Client: My target is a magnesium-dependent phosphatase from lamiid plants, possibly a single domain of it.

Target sequence: MGDEKVKNEAMEIMGLFQVLPRLVVFDLDYTLWPFYCECRSKNEKPSMYPQAKGILHAFKDKGVNVAIASRSPTPDIANAFLQKLEIKSMFVAQEIFSSWTHKTEHFQKINRKTAVPYNEMLFFDDENRNIQAVKSLFVNCSKHSVDSNNYITCQSRSNKCYMQILEIHIVS

Starting binder, a 63-residue minibinder: VAELWEKLLREIDPSFRFLRRVFAELAEFDEARGGEPSPDDLRRIIRRLSRIHERYLRARRRR

This is the structural model for those sequences.
Amino acid sequence: MGDEKVKNEAMEIMGLFQVLPRLVVFDLDYTLWPFYCECRSKNEKPSMYPQAKGILHAFKDKGVNVAIASRSPTPDIANAFLQKLEIKSMFVAQEIFSSWTHKTEHFQKINRKTAVPYNEMLFFDDENRNIQAVKSLFVNCSKHSVDSNNYITCQSRSNKCYMQILEIHIVS
Amino acid sequence: VAELWEKLLREIDPSFRFLRRVFAELAEFDEARGGEPSPDDLRRIIRRLSRIHERYLRARRRR
């Protein structure tokens, strides 16, 4: 019920932009849901952040694919929760595994599976180390992937979501 | 200016973390590719986010 209204509002907002990414990659913990999976029971009933499911549907309706890059040490719990929330099939790639590379390996696998260039992806993660690692991947892959588009996209996923919209106003 | 920022933060509470992050990042992606969201566009985005939150609060009160 509320998901359809959220989807419609989200699509209206997306319509204000001239360019949308071809693929949006999501972290799970504290990105789609407000907890760490390893601190939960596989059998419990999970909840997402409010309106998250409606936004995922809005992406699909706008022709933007979605994928998962998660360093969760408990992929069985994460997958069980994705199934219980009925969103697992929405993701064209689901890379859920522990990694020393802070998601460099996740993005390499997603790129192979989807054939989407890194600079056409938008990545949501709240941990700066993951953002830095993905930025290094872009630097290592191509000199032009160091350009402002790739750099800004990777950097802006971190703790600065509101800063770019209201940058001057956020500095206190 | 700082007062406008604080007012906007109060309207977009932490329970809408996913929502806030998604649209801030989409705006940055668009801007990096030559999109120039106007101040009016940014205000419209914030107003729509606030309306989504308001509907959630009304639904919670009715239980």

Where does it sit?

Consultant: Its second helix lies along a largely hydrophobic surface formed by target helices, strands and loops, while its third runs beside the target's N-terminal helix. The structures here are models, and every effect on binding is a prediction drawn from them. Each design is compared with the reference, the best one so far.

Client: What happens with F16G plus F29W? Binder loop residue F16 has no consistent contact, while F29 rests on target V19, L20, P21 and E120.

Consultant: The pair underperforms in silico, and no reliable pose emerges. Tryptophan may be too bulky, or glycine may loosen the loop; the two cannot be separated.

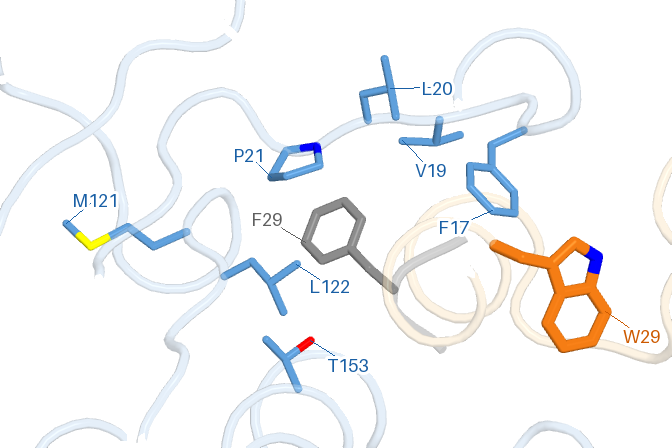
F29W on the earlier design's pose near target V19, L20 and P21, with the old side chain gray, the new one orange and target residues blue. Here and below, any dashes link polar atoms that lie close in one sampled model; the discussion ignores those that don't recur across predictions.

Client: And E25G? That second-helix glutamate lies against target L122, F124 and C161.

Consultant: It is predicted to stabilize the complex and becomes the reference. Glycine only grazes target L122, F124 and S142, and the binder shifts, bringing its F18 onto target T31 and its F29 onto target N140. Removing a charge from a hydrophobic patch probably outweighs glycine's cost to the helix.

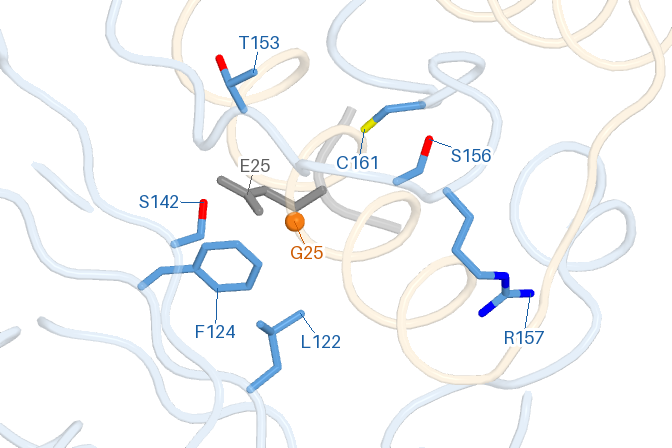
E25G beside target L122, F124, S142 and C161.

Client: How about F16M with D41T? Binder F16 lacks a steady partner, and D41, on the third helix, brushes target L16.

Consultant: This design outperforms the reference in silico, so both mutations carry forward. Binder M16 packs against target Q51, T41 still only brushes target L16, and binder R17 gains target Y49. Flexible methionine may fit this edge better, but neither mutation can be credited alone.

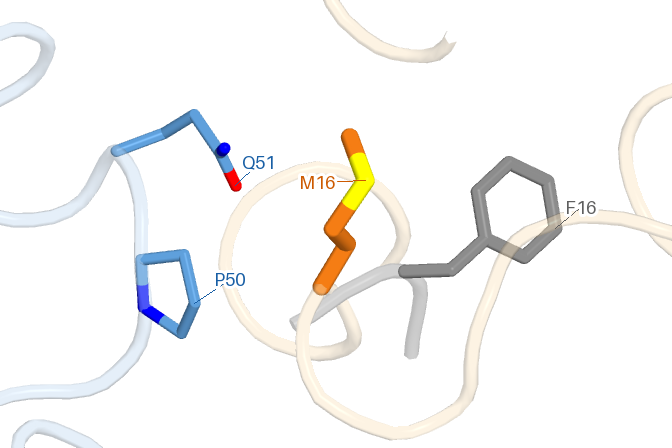
F16M near target P50 and Q51.

Client: What about F18Y? The binder's ring sits among target F26, L32, Y49, A52 and I55.

Consultant: It is expected to be a much weaker binder. Tyrosine keeps target Y49, A52 and I55 but loses F26 and L32. The hydrophobic depth of this pocket probably cannot accommodate a hydroxyl.

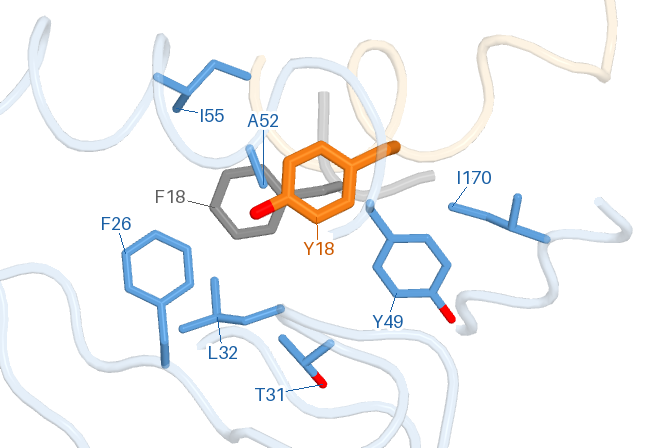
F18Y among target F26, L32, Y49, A52 and I55.

Client: Would A24M matter? That second-helix alanine makes no regular contact.

Consultant: The predicted effect is negative. Methionine finds no partner either, and binder R17 slips off target Y49 as the pose moves. Local contacts offer no clear explanation.

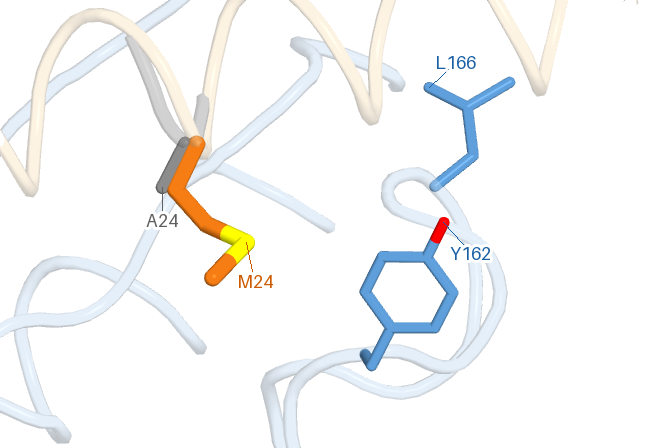
A24M with target Y162 and L166.

Client: And R44E, where the third-helix arginine leans on target L16?

Consultant: The predicted effect is neutral, so the reference stays. Glutamate hardly reaches that leucine. Salt bridges to target E9 rearrange, with binder R55 gaining one as R48 and R51 lose theirs. Charge at position 44 seems to matter little.

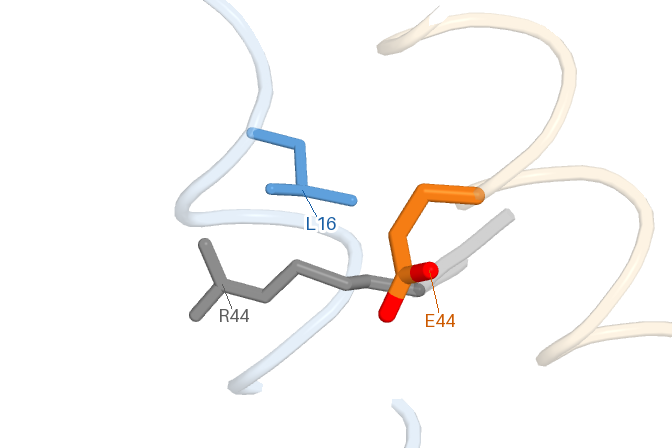
R44E beside target L16.

Client: What does R21S do? Binder R21 hydrogen-bonds to the backbone of target Y30.

Consultant: It is predicted to destabilize the complex. Serine loses that bond and merely skims target F124, and binder R17 leaves target Y49. Arginine's long reach is probably needed to deliver a donor to that backbone.

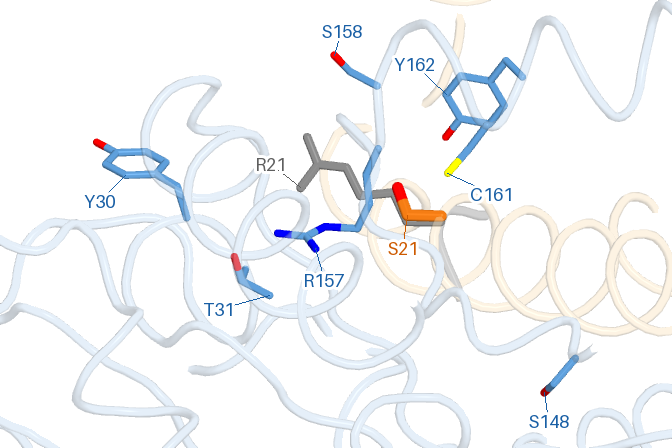
R21S near target Y30 and T31.

Client: How does G25R fare? The binder's glycine has only glancing contact with target L122 and F124.

Consultant: It underperforms badly in silico. Arginine does pack on both residues, but the pose shifts and binder F23 loses target I55. Since glutamate also trails glycine, this spot seems to disfavor long, charged side chains of either sign.

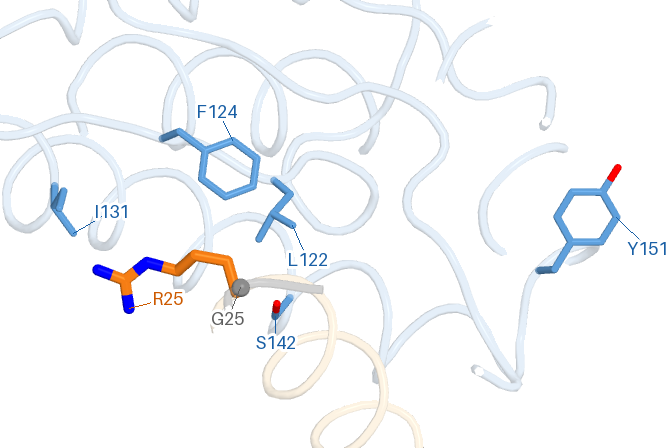
G25R beside target L122, F124 and S142.

Client: And E31D, at a second-helix position without a lasting contact?

Consultant: Predicted binding is essentially unchanged, and the mutation is not kept. Aspartate also has no partner and preserves the charge, which probably explains the tolerance.

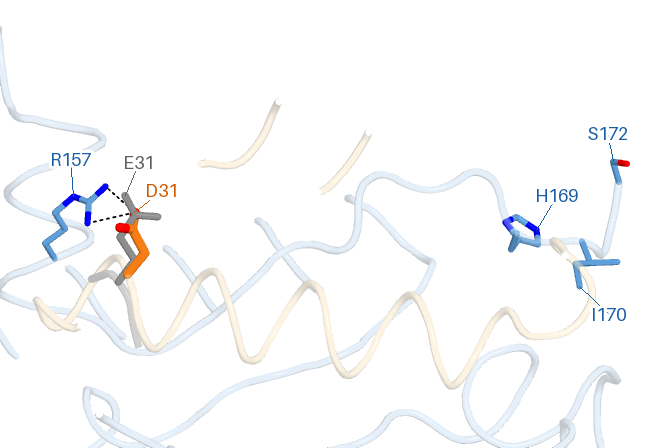
E31D with target R157, H169 and I170.

Client: What about A27P? Binder A27 rests against target F17.

Consultant: It is predicted to destabilize the complex severely, and the model finds no dependable pose. Proline lacks the backbone hydrogen a helix needs, so it likely distorts the main binding helix.

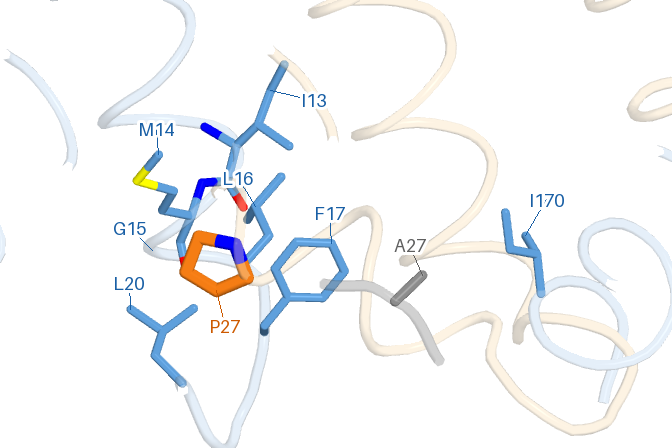
A27P on the earlier design's pose, near target I13, M14 and F17.

Client: Suppose F29Y and D30Q come together. Binder F29 covers target V19, L20, P21 and L122. Binder D30 touches target F17 and Q18 and hydrogen-bonds to the backbone of Q18 and V19.

Consultant: The predicted effect is positive, making this the reference. Tyrosine keeps the ring's contacts and adds target E120 and N140. Glutamine retains the backbone bonds, packs on target V19 and adds a hydrogen bond to target Q18. Both plausibly suit a rim where hydrophobic and polar groups meet, though their separate contributions are unknown.

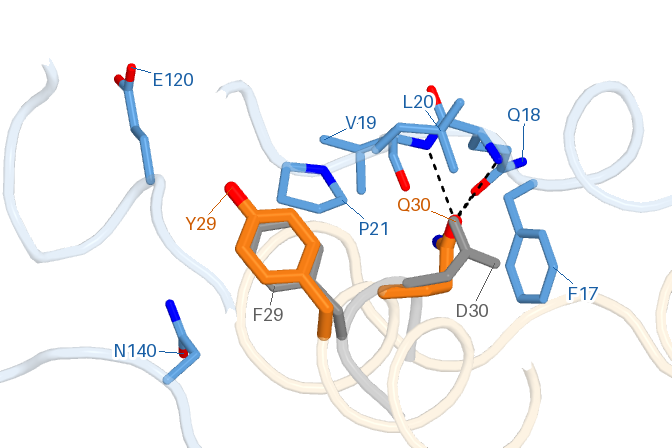
F29Y and D30Q near target F17, Q18, V19, P21, E120 and N140.

Client: Does P14E matter? That binder loop proline has no steady target contact.

Consultant: The design is expected to be a far weaker binder. Glutamate finds no partner, yet the pose moves, and binder A24 loses target H144 while E28 loses its bond to the backbone of target K143. Proline's rigidity may shape the loop leading into the binding helix.

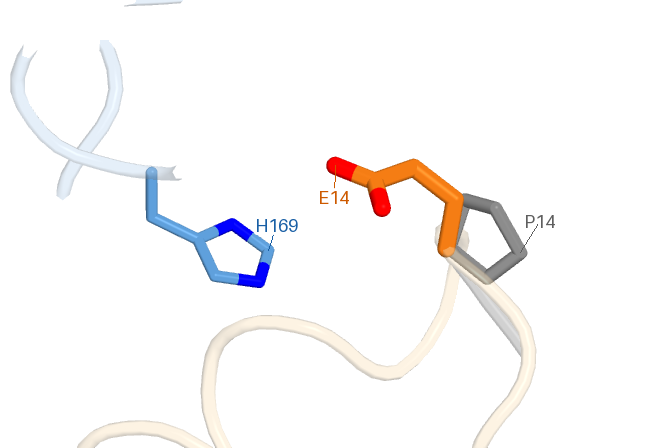
P14E near target H169, with the old binder laid onto the new pose.

Client: And R48F? This third-helix arginine forms a salt bridge with target E12 and touches target I13.

Consultant: It underperforms in silico. Phenylalanine spreads over target V6, E9, A10 and I13, but the bridge disappears and binder M16, A24 and L26 each lose a contact. Extra packing apparently cannot replace charge pairing on this acidic helix.

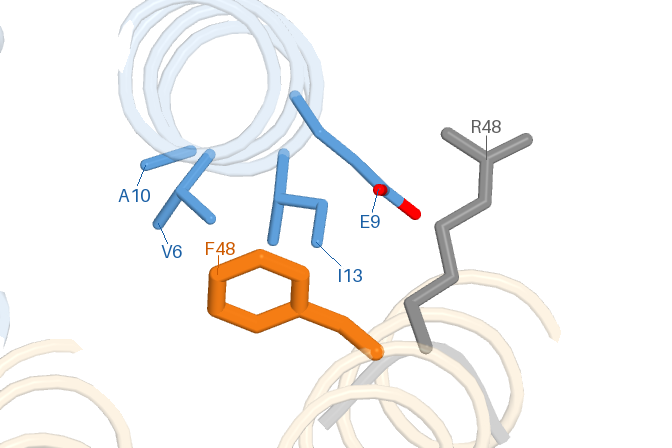
R48F against target V6, E9, A10 and I13.

Client: What about Y29S with I52N? Binder Y29 spans target V19, L20, P21, E120, L122 and N140, and binder I52 touches target E9.

Consultant: The predicted effect is strongly negative, with no trustworthy pose. Serine removes a broad aromatic surface, and asparagine could weaken the third helix. Either or both may be responsible.

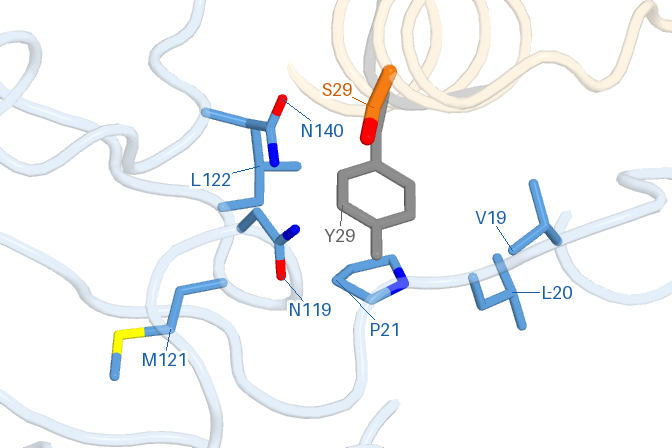
Y29S on the earlier design's pose, near target V19, L20, P21, L122 and N140.

Client: And R61A, near the binder's C-terminus, where arginine has no regular target contact?

Consultant: It is expected to be a stronger binder and takes over as the reference. Alanine makes no contact either, though binder T41 and I45 now pack on target L16 and I13, respectively, and some contacts elsewhere fade. Alanine may steady the helix or ease repulsion among neighboring arginines, but the contacts don't establish a cause.

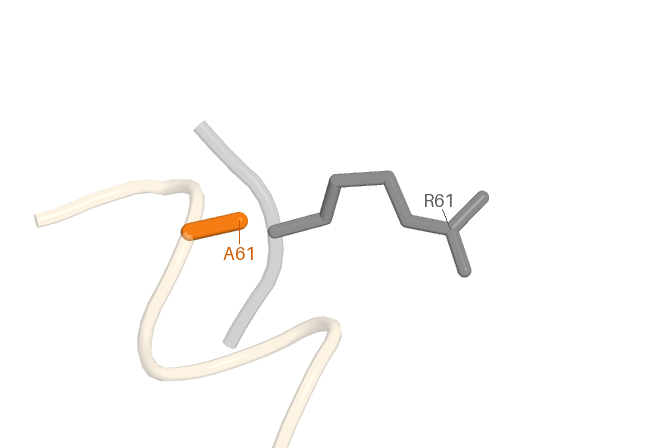
R61A, with no target residue close enough to be drawn.

Client: How do A2R and P14E behave together? Binder A2, on the first helix, has no steady contact, and P14 just grazes target Y49.

Consultant: They are predicted to destabilize the complex greatly. Neither new residue engages the target, and binder R21 loses target F124. P14E does similar harm alone, so it is the likelier cause; the effect of A2R remains unknown.

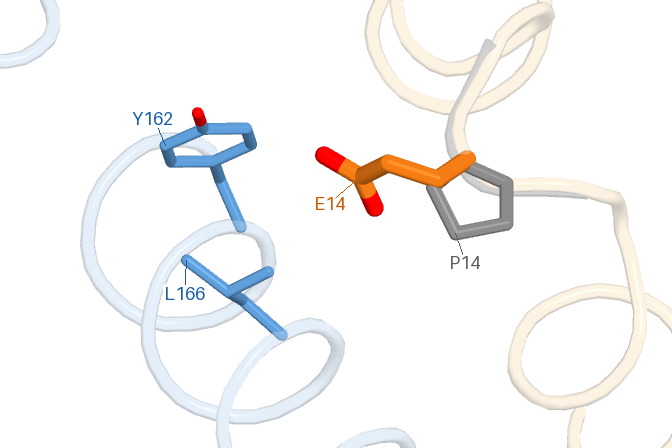
P14E with target Y162 and L166, the old binder laid onto the new pose.

Client: What of E28L? Binder E28 hydrogen-bonds to target S142, H144 and the backbone of K143.

Consultant: This one underperforms in silico. Leucine makes only faint contact with target S142 and cannot form those bonds. This polar loop evidently favors a hydrogen-bond acceptor.

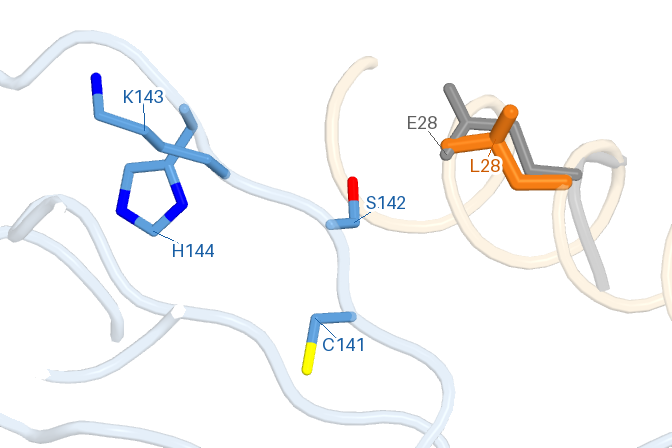
E28L beside target S142, K143 and H144.

Client: And F18M? Binder F18 now contacts target F26, L32, Y49, A52, I55 and L56.

Consultant: The predicted effect is sharply negative. Methionine touches target Q51, A52 and I55, giving up F26, L32, Y49 and L56. Taken with the tyrosine result, this suggests the pocket needs both a ring's shape and a fully nonpolar side chain.

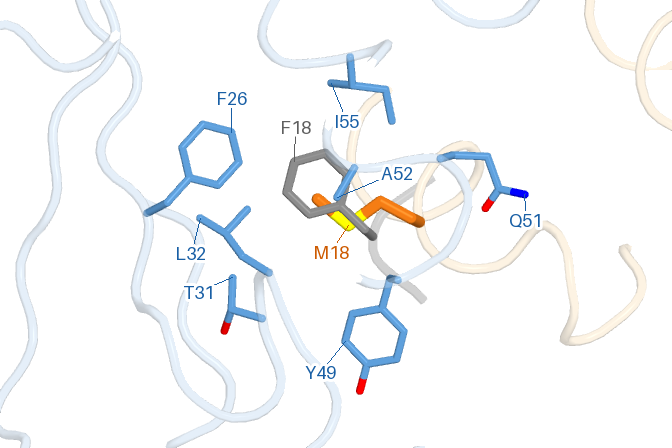
F18M among target F26, L32, Y49, Q51, A52 and I55.

Client: Which design comes out best overall?

Consultant: The one carrying F16M, E25G, F29Y, D30Q, D41T and R61A. It far outperforms the starting binder in silico, with a confidently modeled interface.

Its sequence is: VAELWEKLLREIDPSMRFLRRVFAGLAEYQEARGGEPSPDTLRRIIRRLSRIHERYLRARARR

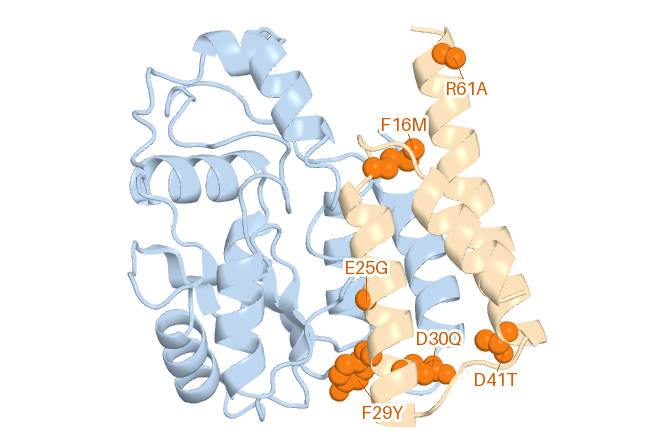
The whole final complex, with the target pale blue, the binder pale orange and side chains that differ from the start as orange spheres.

Client: So what does this target want from a binder?

Consultant: The predictions favor a hydrophobic core on the binder's second helix. Position 18 prefers phenylalanine, reaching target F26 and L32. Binder V22, F23 and L26 extend that core over target F59, I13 and F17, although no mutation probes them. Glycine does best of the residues tried at 25, facing target L122 and F124, and tyrosine at 29 with glutamine at 30 suits the target loop from F17 to P21.

Around the core, the models favor specific polar partners: binder R21 for the backbone of target Y30, binder E28 for target S142 through H144, and binder R48 for target E12. Proline at 14 and alanine at 24 and 61 are also preferred, probably for indirect reasons, while 31 and 44 tolerate the changes tried.

The predictions argue against tyrosine or methionine at 18, long charged residues at 25, proline inside the binding helix, and trading the hydrogen bonds at 28 or the salt bridge at 48 for hydrophobic bulk.